Side-chain changes at a nanobody interface

The target was Activator of Hsp90 ATPase homologue 1/2-like C-terminal domain-containing protein, from Eubacteriales.

Target sequence: MKTCVVTATYGCAPNKVWLYMTNPTLNSWNPTVASAEVDLEGMHIVEKNKDGTTTDIHFDKLDKPRRISCTFTRGKIRGAFTAILLGSADSTSLECTLDVEGLGLFAKPQKKLEEYLETLRKVLGD

Starting nanobody binder, numbered sequentially along the chain: QVQLQESGGGLVQAGGSLRLSCAASGSNIGDAPVGWYRQAPGKQREFVAISYDDVIEYAGSVKGRFTISRDNAKNTVYLQMNSLEPEDTAVYYCNVFINFRQYWGQGTQVTVSA

This is the structural model for those sequences.
Amino acid sequence: MKTCVVTATYGCAPNKVWLYMTNPTLNSWNPTVASAEVDLEGMHIVEKNKDGTTTDIHFDKLDKPRRISCTFTRGKIRGAFTAILLGSADSTSLECTLDVEGLGLFAKPQKKLEEYLETLRKVLGD
Amino acid sequence: QVQLQESGGGLVQAGGSLRLSCAASGSNIGDAPVGWYRQAPGKQREFVAISYDDVIEYAGSVKGRFTISRDNAKNTVYLQMNSLEPEDTAVYYCNVFINFRQYWGQGTQVTVSA
């Protein structure tokens, strides 16, 4: 089990950050994802990645727009992700916690999470 | 169960304007994310505009020309399209994202002639 905590700030309201993190129709911002689909019950997202893998995401607690909590699997990798969003109309403080198992010896989960948050910054319009 | 019906499409000359409507039934769309997407022949469906609470976002290719709005009393979403160009030709779909479920309309054709 590896635990990563990464924070970021964005120059936009938490509602916008939350929308981009949770709405699969906006998946073009994430360069690793080719497509995403939501099952009929709406709490499960399947991302089809460009490398041919899939990520299964199950949301377990959503407190719009302040909190995202989910579990995921991708091959042998399993984990939990929590995001806390605080802010105002023109700023968001985001704290992400990632707990992950099944990584290889050379995996860099904190760097991957930092890259994800930086990609998100670029899409949100800096 | 939510059902969406688009209307307002048609043929228009370049530089013209159209206003699309999307009437929802079966549930109140409230403050849920609502959006417009389009699909030209031979292309993948692409994002056009989305509205969620006080957040409004547009695709770069339509920003400044298109305006999304909603009238929650009528449970209806609109897309005002100005300064239309031939590359805006597509079937336009509205979408509502409620409780992590996607609801799509059947689409309305917009054709912009030179």

All structures and outcomes below were predicted by a model, and none was tested by experiment.

1. The grip of the p.Phe97Tyr, p.Gln102Tyr variant on the target was predicted to loosen relative to the starting binder. In the binder's CDR3, Phe97 had rested against target Asn23 and Pro24, while Gln102 grazed those residues and Thr25. The variant could not be placed reliably, so contacts offered no explanation. The starting binder remained the running best.

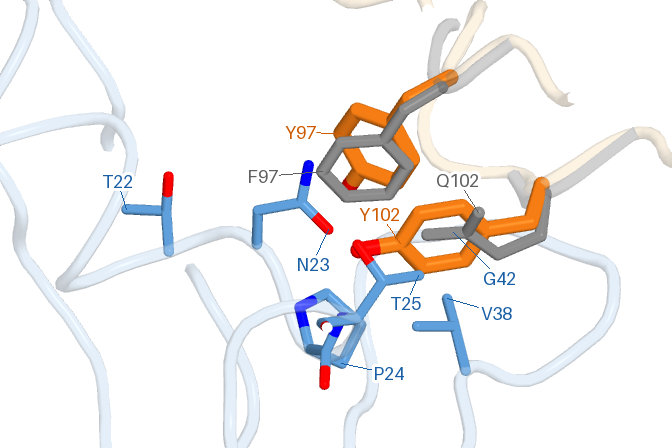
p.Phe97Tyr and p.Gln102Tyr laid onto the earlier pose near target Asn23, Pro24 and Thr25, with old side chains gray, new ones orange and target residues blue. Dashes in these pictures mark polar contacts in a single prediction; only those that persist from model to model count as bonds in the text.

2. From what the model said, p.Tyr52Phe with p.Asp53Tyr likely enhanced binding. In CDR2, Phe52 kept the old ring's contacts with target Asn15, Leu19 and Lys64 and added Trp18, a plausible partner for a less polar ring. Tyr53 lay against target Asn15, where Asp53 had made a hydrogen bond, and the backbone of binder Asp31 gained a hydrogen bond to target Lys64. Both changes entered the running best, their separate contributions unknown.

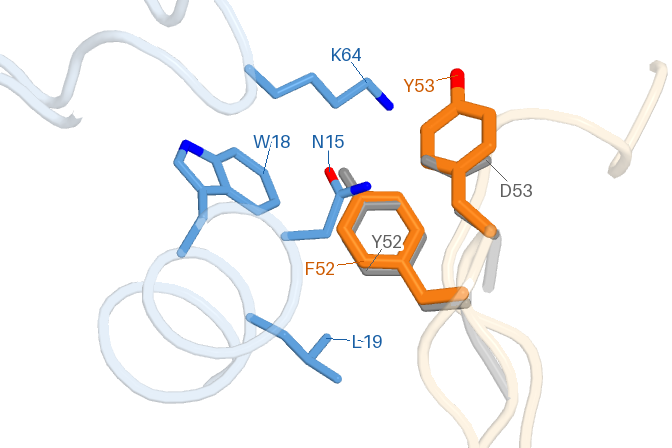
p.Tyr52Phe and p.Asp53Tyr with target Asn15, Trp18, Leu19 and Lys64.

3. Set against the running best, the p.Ile50Ser, p.Asp54Tyr, p.Glu57Leu variant was predicted to be far inferior in binding. Binder Ile50 had touched target Leu19, Asp54 had hydrogen-bonded to target Asn15, and Glu57 had formed a salt bridge with target Lys16 and a hydrogen bond with Tyr20. No dependable pose emerged, perhaps because hydrophobic and polar matches across CDR2 were removed together. The changes were dropped.

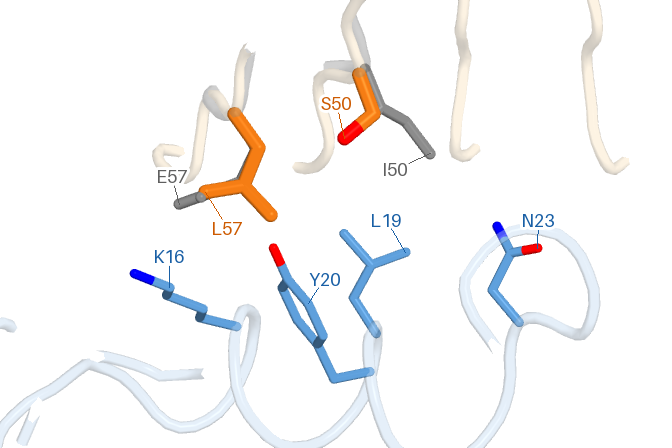
p.Glu57Leu and p.Ile50Ser laid onto the earlier pose near target Lys16, Leu19 and Tyr20.

4. Adding p.Asp31Met and p.Pro33Phe to the binder was expected to make binding much weaker. In CDR1, the Asp31 backbone had bonded to target Lys64, and Pro33 had sat against target Leu19. The variant's placement was uncertain, but exchanging a compact, rigid proline for a bulky ring may have disturbed the loop. Neither change was kept.

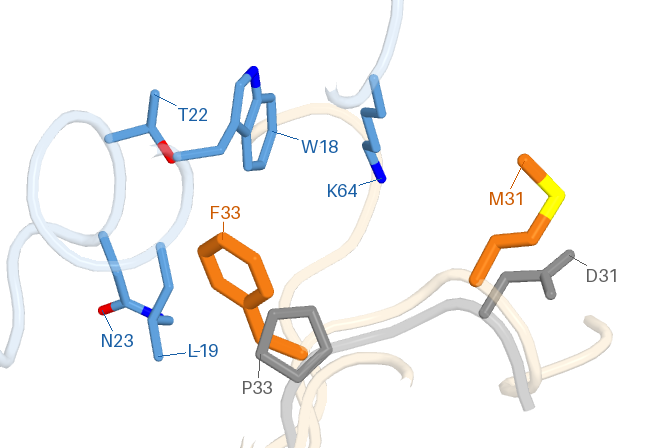
p.Pro33Phe and p.Asp31Met near target Trp18, Leu19 and Lys64.

5. The modelled grip of the p.Gly30Ser, p.Asp54Glu, p.Phe100Ile variant tightened. Binder Ile100 retained the phenylalanine's contacts with target Met43, Ile45, Phe59 and Leu62, and exchanged Thr22 for Val38 and Gly42. A branched aliphatic side chain thus seemed to suit this hydrophobic patch. The longer Glu54 preserved the hydrogen bond to target Asn15 and also lay against that residue, while position 30 made no lasting contact before or after. The changes were carried forward as a group, with none tested alone.

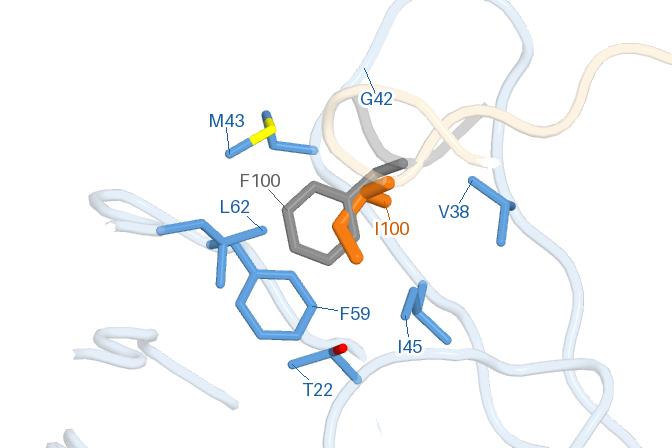
p.Phe100Ile among target Val38, Met43, Ile45, Phe59 and Leu62.

6. According to the model, p.Pro33Gly, p.Ile50Ala and p.Phe97Tyr together likely diminished binding greatly. The smaller Gly33 and Ala50 both lost target Leu19, and Tyr97 kept target Asn23 but not Thr22 or Pro24. The pose shifted, breaking the contacts of binder Tyr37 with target Thr25 and of binder Arg101 with target Leu40. Uncovering Leu19 may have contributed to that movement. The running best stood.

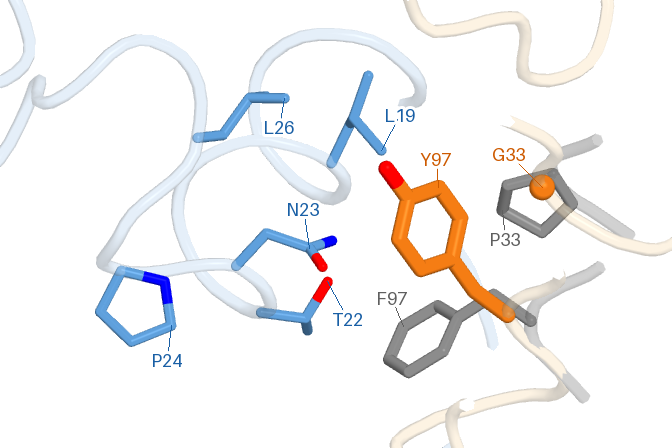
p.Phe97Tyr and p.Pro33Gly near target Leu19, Thr22, Asn23 and Pro24.

7. The p.Ala32Lys, p.Glu57Met variant was compared with the running best, and its computed binding was inferior. Binder Met57 touched target Tyr20 and Leu26 but could not replace the glutamate's salt bridge to Lys16. Binder Ala32 had brushed target Lys64, whereas Lys32 found no steady partner. Either the lost ion pair or the new positive charge near Lys64 could have been responsible, and both changes were discarded.

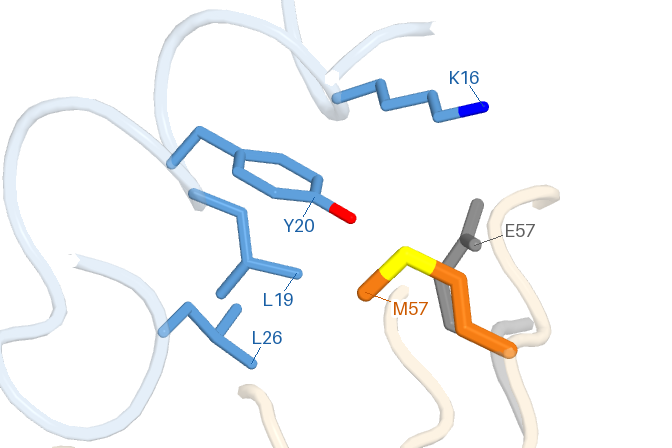
p.Glu57Met with target Lys16, Tyr20 and Leu26.

8. Introducing p.Glu54Arg was expected to make binding weaker. Binder Glu54 had hydrogen-bonded to target Asn15 and lain against it, but arginine held no lasting contact. Because the change was made alone, it suggested that this site was better served by a hydrogen-bond acceptor than by a long, positively charged donor. Glu54 was retained.

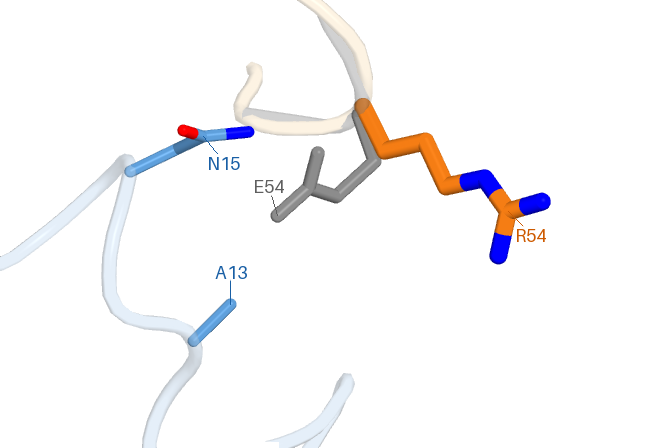
p.Glu54Arg near target Ala13 and Asn15.

9. The predicted grip of the p.Asn99Glu variant neither tightened nor loosened appreciably. Binder Asn99 had only skimmed target Gly42 and Met43, and Glu99 had no consistent partner, so there was apparently little to lose. The running best was unchanged.

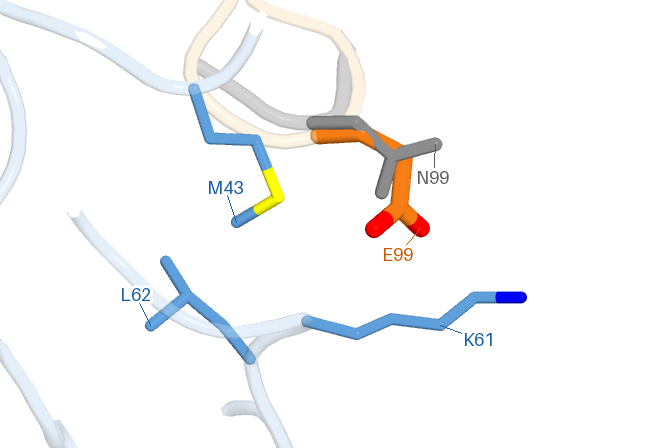
p.Asn99Glu near target Met43, Lys61 and Leu62.

10. From what the model said, p.Ile29Thr likely had little effect on binding. Neither side chain at this CDR1 position made steady contact with the target, which probably explained the tolerance for a more polar residue. The change was not adopted.

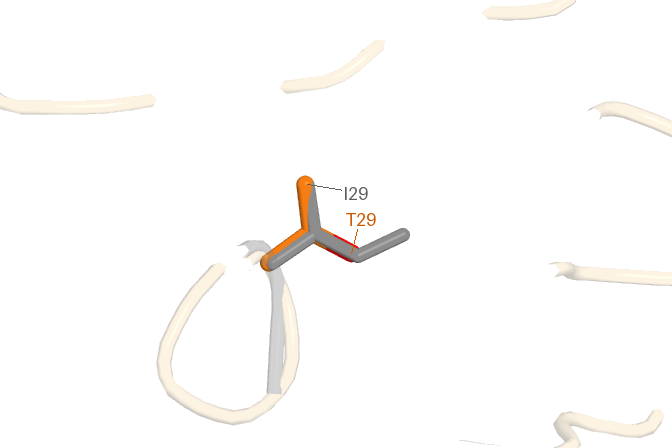
p.Ile29Thr, with no target residue close enough to be drawn.

11. When the p.Val55Ile, p.Glu57Arg, p.Arg101Lys variant was set against the running best, its predicted binding was far inferior. Binder Val55 had touched target Asn15 and Lys16, Glu57 had paired with Lys16, and Arg101 had lain along target Leu40 and Glu41. The model found no convincing arrangement. Charge reversal opposite Lys16 was a plausible cause, although it was not isolated. All three changes were dropped.

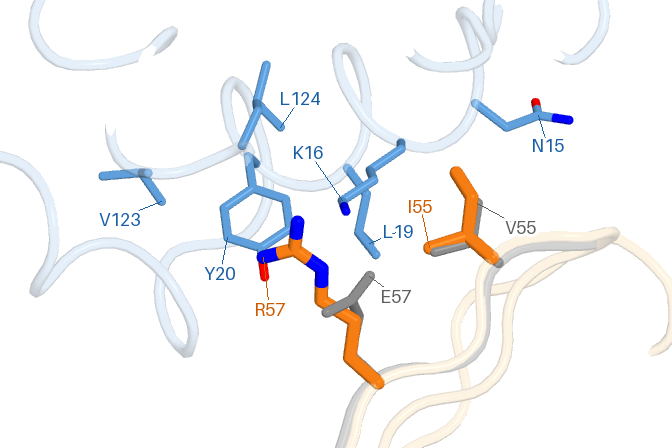
p.Glu57Arg and p.Val55Ile laid onto the earlier pose near target Asn15, Lys16 and Tyr20.

12. Adding p.Glu54Tyr and p.Phe97Tyr was expected to make binding much weaker. Binder Glu54 had engaged target Asn15, and Phe97 had covered target Thr22, Asn23 and Pro24; their replacements could not be located with confidence. Tyrosine at 97 had now featured repeatedly in poorer variants, but always alongside other changes, so its own effect stayed uncertain. The running best was kept.

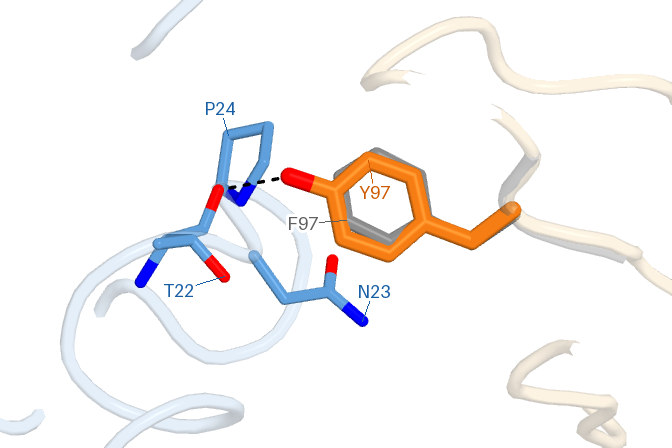
p.Phe97Tyr near target Thr22, Asn23 and Pro24.

13. The grip of the p.Gln102Leu variant was predicted to tighten greatly. Binder Gln102 had rested on target Thr25, whereas leucine also reached Pro24 and Val38, whose nonpolar surfaces probably favored a hydrocarbon side chain over an amide. Elsewhere in CDR3, Phe97 reached target Trp18, and Asn99 settled against target Met43 with a hydrogen bond between their backbones, although Arg101 lost target Glu41. This single change appeared to seat the loop better, and it joined the running best.

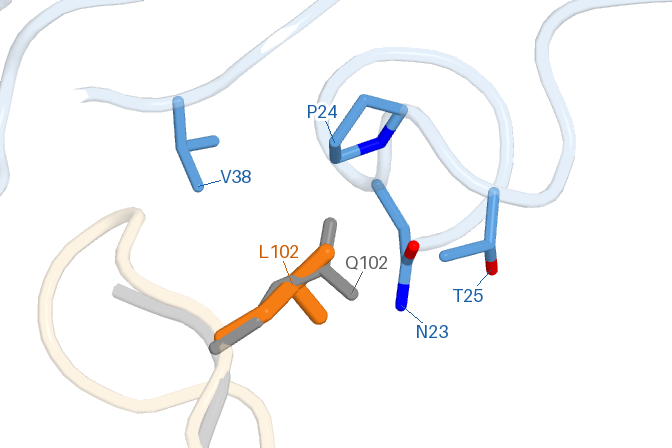
p.Gln102Leu with target Pro24, Thr25 and Val38.

14. By the model's account, p.Asn28Asp with p.Asn99Glu likely made little difference to binding. Binder position 28 had no steady contact in either form. Glu99 preserved both the contact with target Met43 and the hydrogen bond to it, which ran between backbones and needed no particular side chain. The pair was not carried forward.

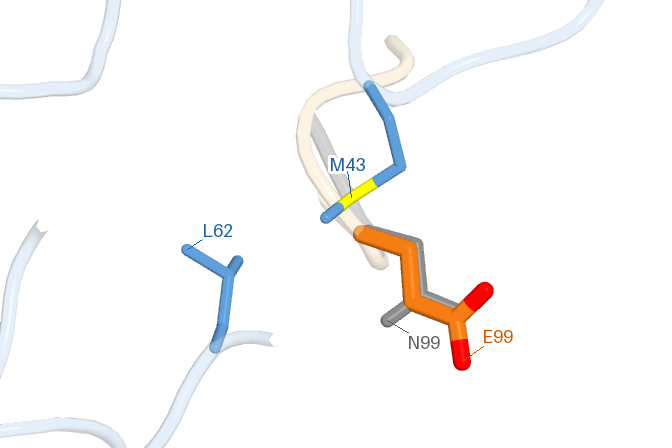
p.Asn99Glu beside target Met43 and Leu62.

15. Measured against the running best in the model, the p.Asn99Val, p.Arg101Leu variant was far inferior in predicted binding. Binder Val99 lost the backbone bond to target Met43 and only grazed Met43 and Leu62. Leu101 still touched target Leu40 but lost Gly42 and lacked the arginine's hydrogen bond to the Leu40 backbone. Binder Phe97 and Ile100 also let go of target Trp18 and Ile45, respectively. These polar links may have held CDR3 in place, and both original residues were retained.

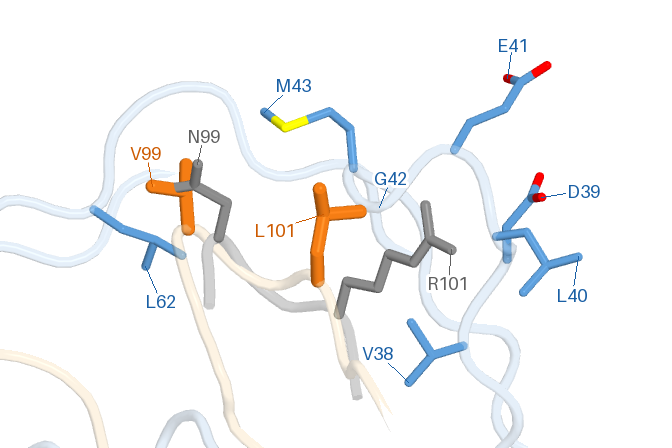
p.Arg101Leu and p.Asn99Val near target Leu40, Gly42, Met43 and Leu62.

16. Adding p.Asn99Glu alone, now in the presence of Leu102, was expected to leave binding about the same. Like asparagine, glutamate lay against target Met43 and maintained the backbone hydrogen bond. Its charge brought no evident benefit, and Asn99 stayed.

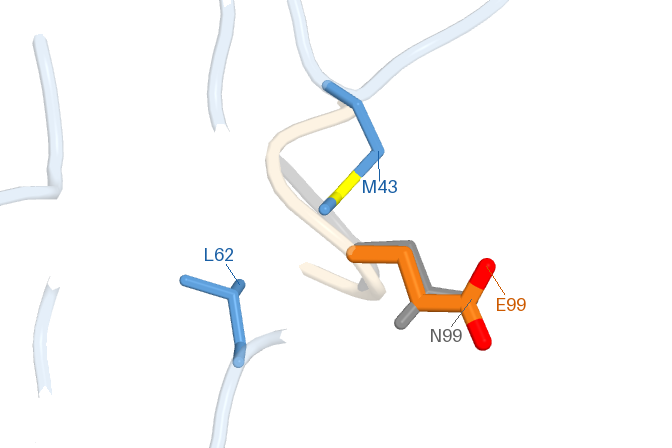
p.Asn99Glu with target Met43 and Leu62.

17. The modelled grip of the p.Glu57Trp, p.Phe97Asn, p.Asn99Leu variant loosened sharply. Binder Glu57 had bonded to target Lys16 and Tyr20, Phe97 had spanned target Trp18 and Thr22 through Pro24, and Asn99 had engaged target Met43. No trustworthy pose was obtained. The loss fitted the other variants lacking Glu57, but could not be assigned to any one change. None was kept.

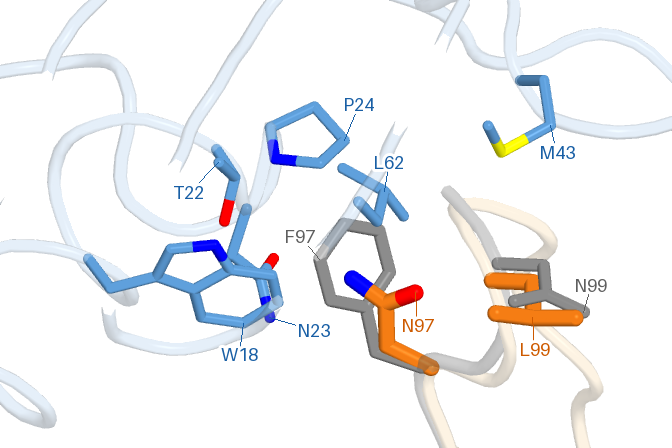
p.Phe97Asn and p.Asn99Leu laid onto the earlier pose near target Trp18, Thr22, Asn23 and Met43.

18. From what the model said, p.Asn28Asp, p.Ala32Asp and p.Phe97Gln together likely enhanced binding. Binder Asp32 formed a salt bridge with target Lys64, where alanine had made no steady contact; position 28 still had no partner. Gln97 gave up the ring's contacts with target Trp18 and Pro24 but hydrogen-bonded to Asn23 and to both the side chain and backbone of Thr22. Binder Asn99 traded its backbone bond with target Met43 for a bond to the Glu41 backbone, while binder Phe47 and Ile100 lost target Leu26 and Met43, respectively. The new polar pairings plausibly outweighed these losses, though neither was isolated. All three changes entered the running best.

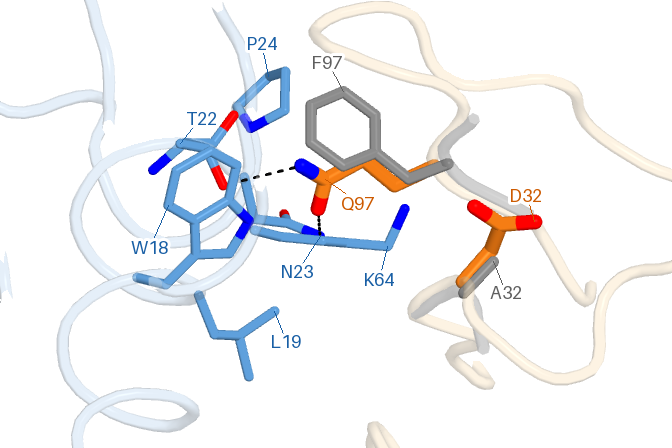
p.Phe97Gln and p.Ala32Asp with target Thr22, Asn23 and Lys64.

19. The p.Phe52Leu, p.Asn99Ser, p.Arg101Tyr variant was set against the running best, and its predicted binding was far inferior. Binder Leu52 kept target Asn15 and Lys64 but no longer reached Trp18 or Leu19. Ser99 lost the bond to the target's Glu41 backbone and merely brushed Leu62. Tyr101 lay against target Glu41, abandoning the arginine's bond to the Val38 backbone and its contact with Leu40. Hydrogen bonds from binder Gln97 to target Thr22 and from the Ile100 backbone to target Gly42 also vanished. The cost was probably shared between CDR2 and CDR3, and the changes were dropped.

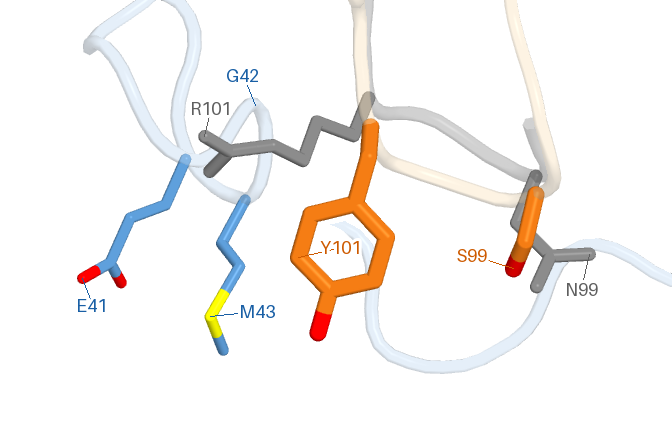
p.Arg101Tyr and p.Asn99Ser near target Glu41, Gly42 and Met43, with the old binder laid onto the new pose.

The best design overall was variant 18, which had a confidently modelled interface and was predicted to bind far better than the starting binder. It carried p.Asn28Asp, p.Gly30Ser, p.Ala32Asp, p.Tyr52Phe, p.Asp53Tyr, p.Asp54Glu, p.Phe97Gln, p.Phe100Ile and p.Gln102Leu.

Final sequence: QVQLQESGGGLVQAGGSLRLSCAASGSDISDDPVGWYRQAPGKQREFVAISFYEVIEYAGSVKGRFTISRDNAKNTVYLQMNSLEPEDTAVYYCNVQINIRLYWGQGTQVTVSA

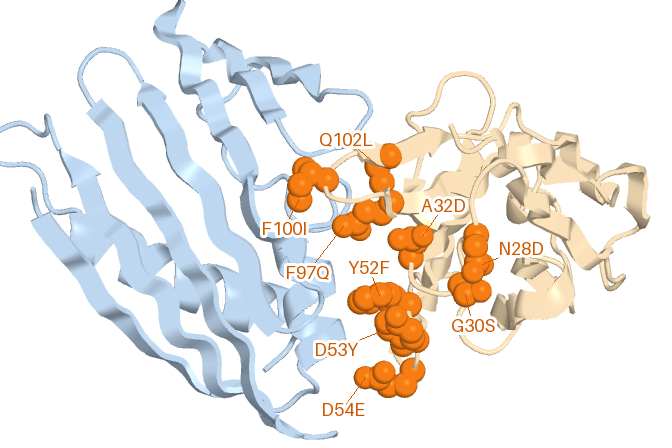
The final complex, with the target pale blue, the binder pale orange and side chains that differ from the start as orange spheres.

Around the target's helix, the predictions favored hydrophobic cover bordered by matched polar groups. Binder Pro33, Ile50 and Phe52 covered target Leu19, with the aromatic ring also reaching Trp18. Acidic side chains at binder positions 32 and 57 paired with target Lys64 and Lys16, and Glu54, flanked by Tyr53 and Val55, hydrogen-bonded to target Asn15. In the framework, Tyr37 bonded to target Thr25.

In CDR3, they favored aliphatic side chains at 100, against target Ile45, Phe59 and Leu62, and at 102, against target Pro24. Leucine at 102 was the only gain traced to a single change. Polar residues complemented these: Gln97 bonded to target Thr22 and Asn23, while Asn99, Arg101 and Tyr103 bonded to the target backbone at Glu41, Val38 and Leu40.

The predictions argued against arginine at binder position 54. Less directly, because the changes came in groups, they disfavored replacing Glu57 or Arg101, shrinking the side chains over target Leu19, and placing phenylalanine at 33 or tyrosine at 97. Changes at positions 28 and 29, which lacked steady target contacts, offered no evident advantage.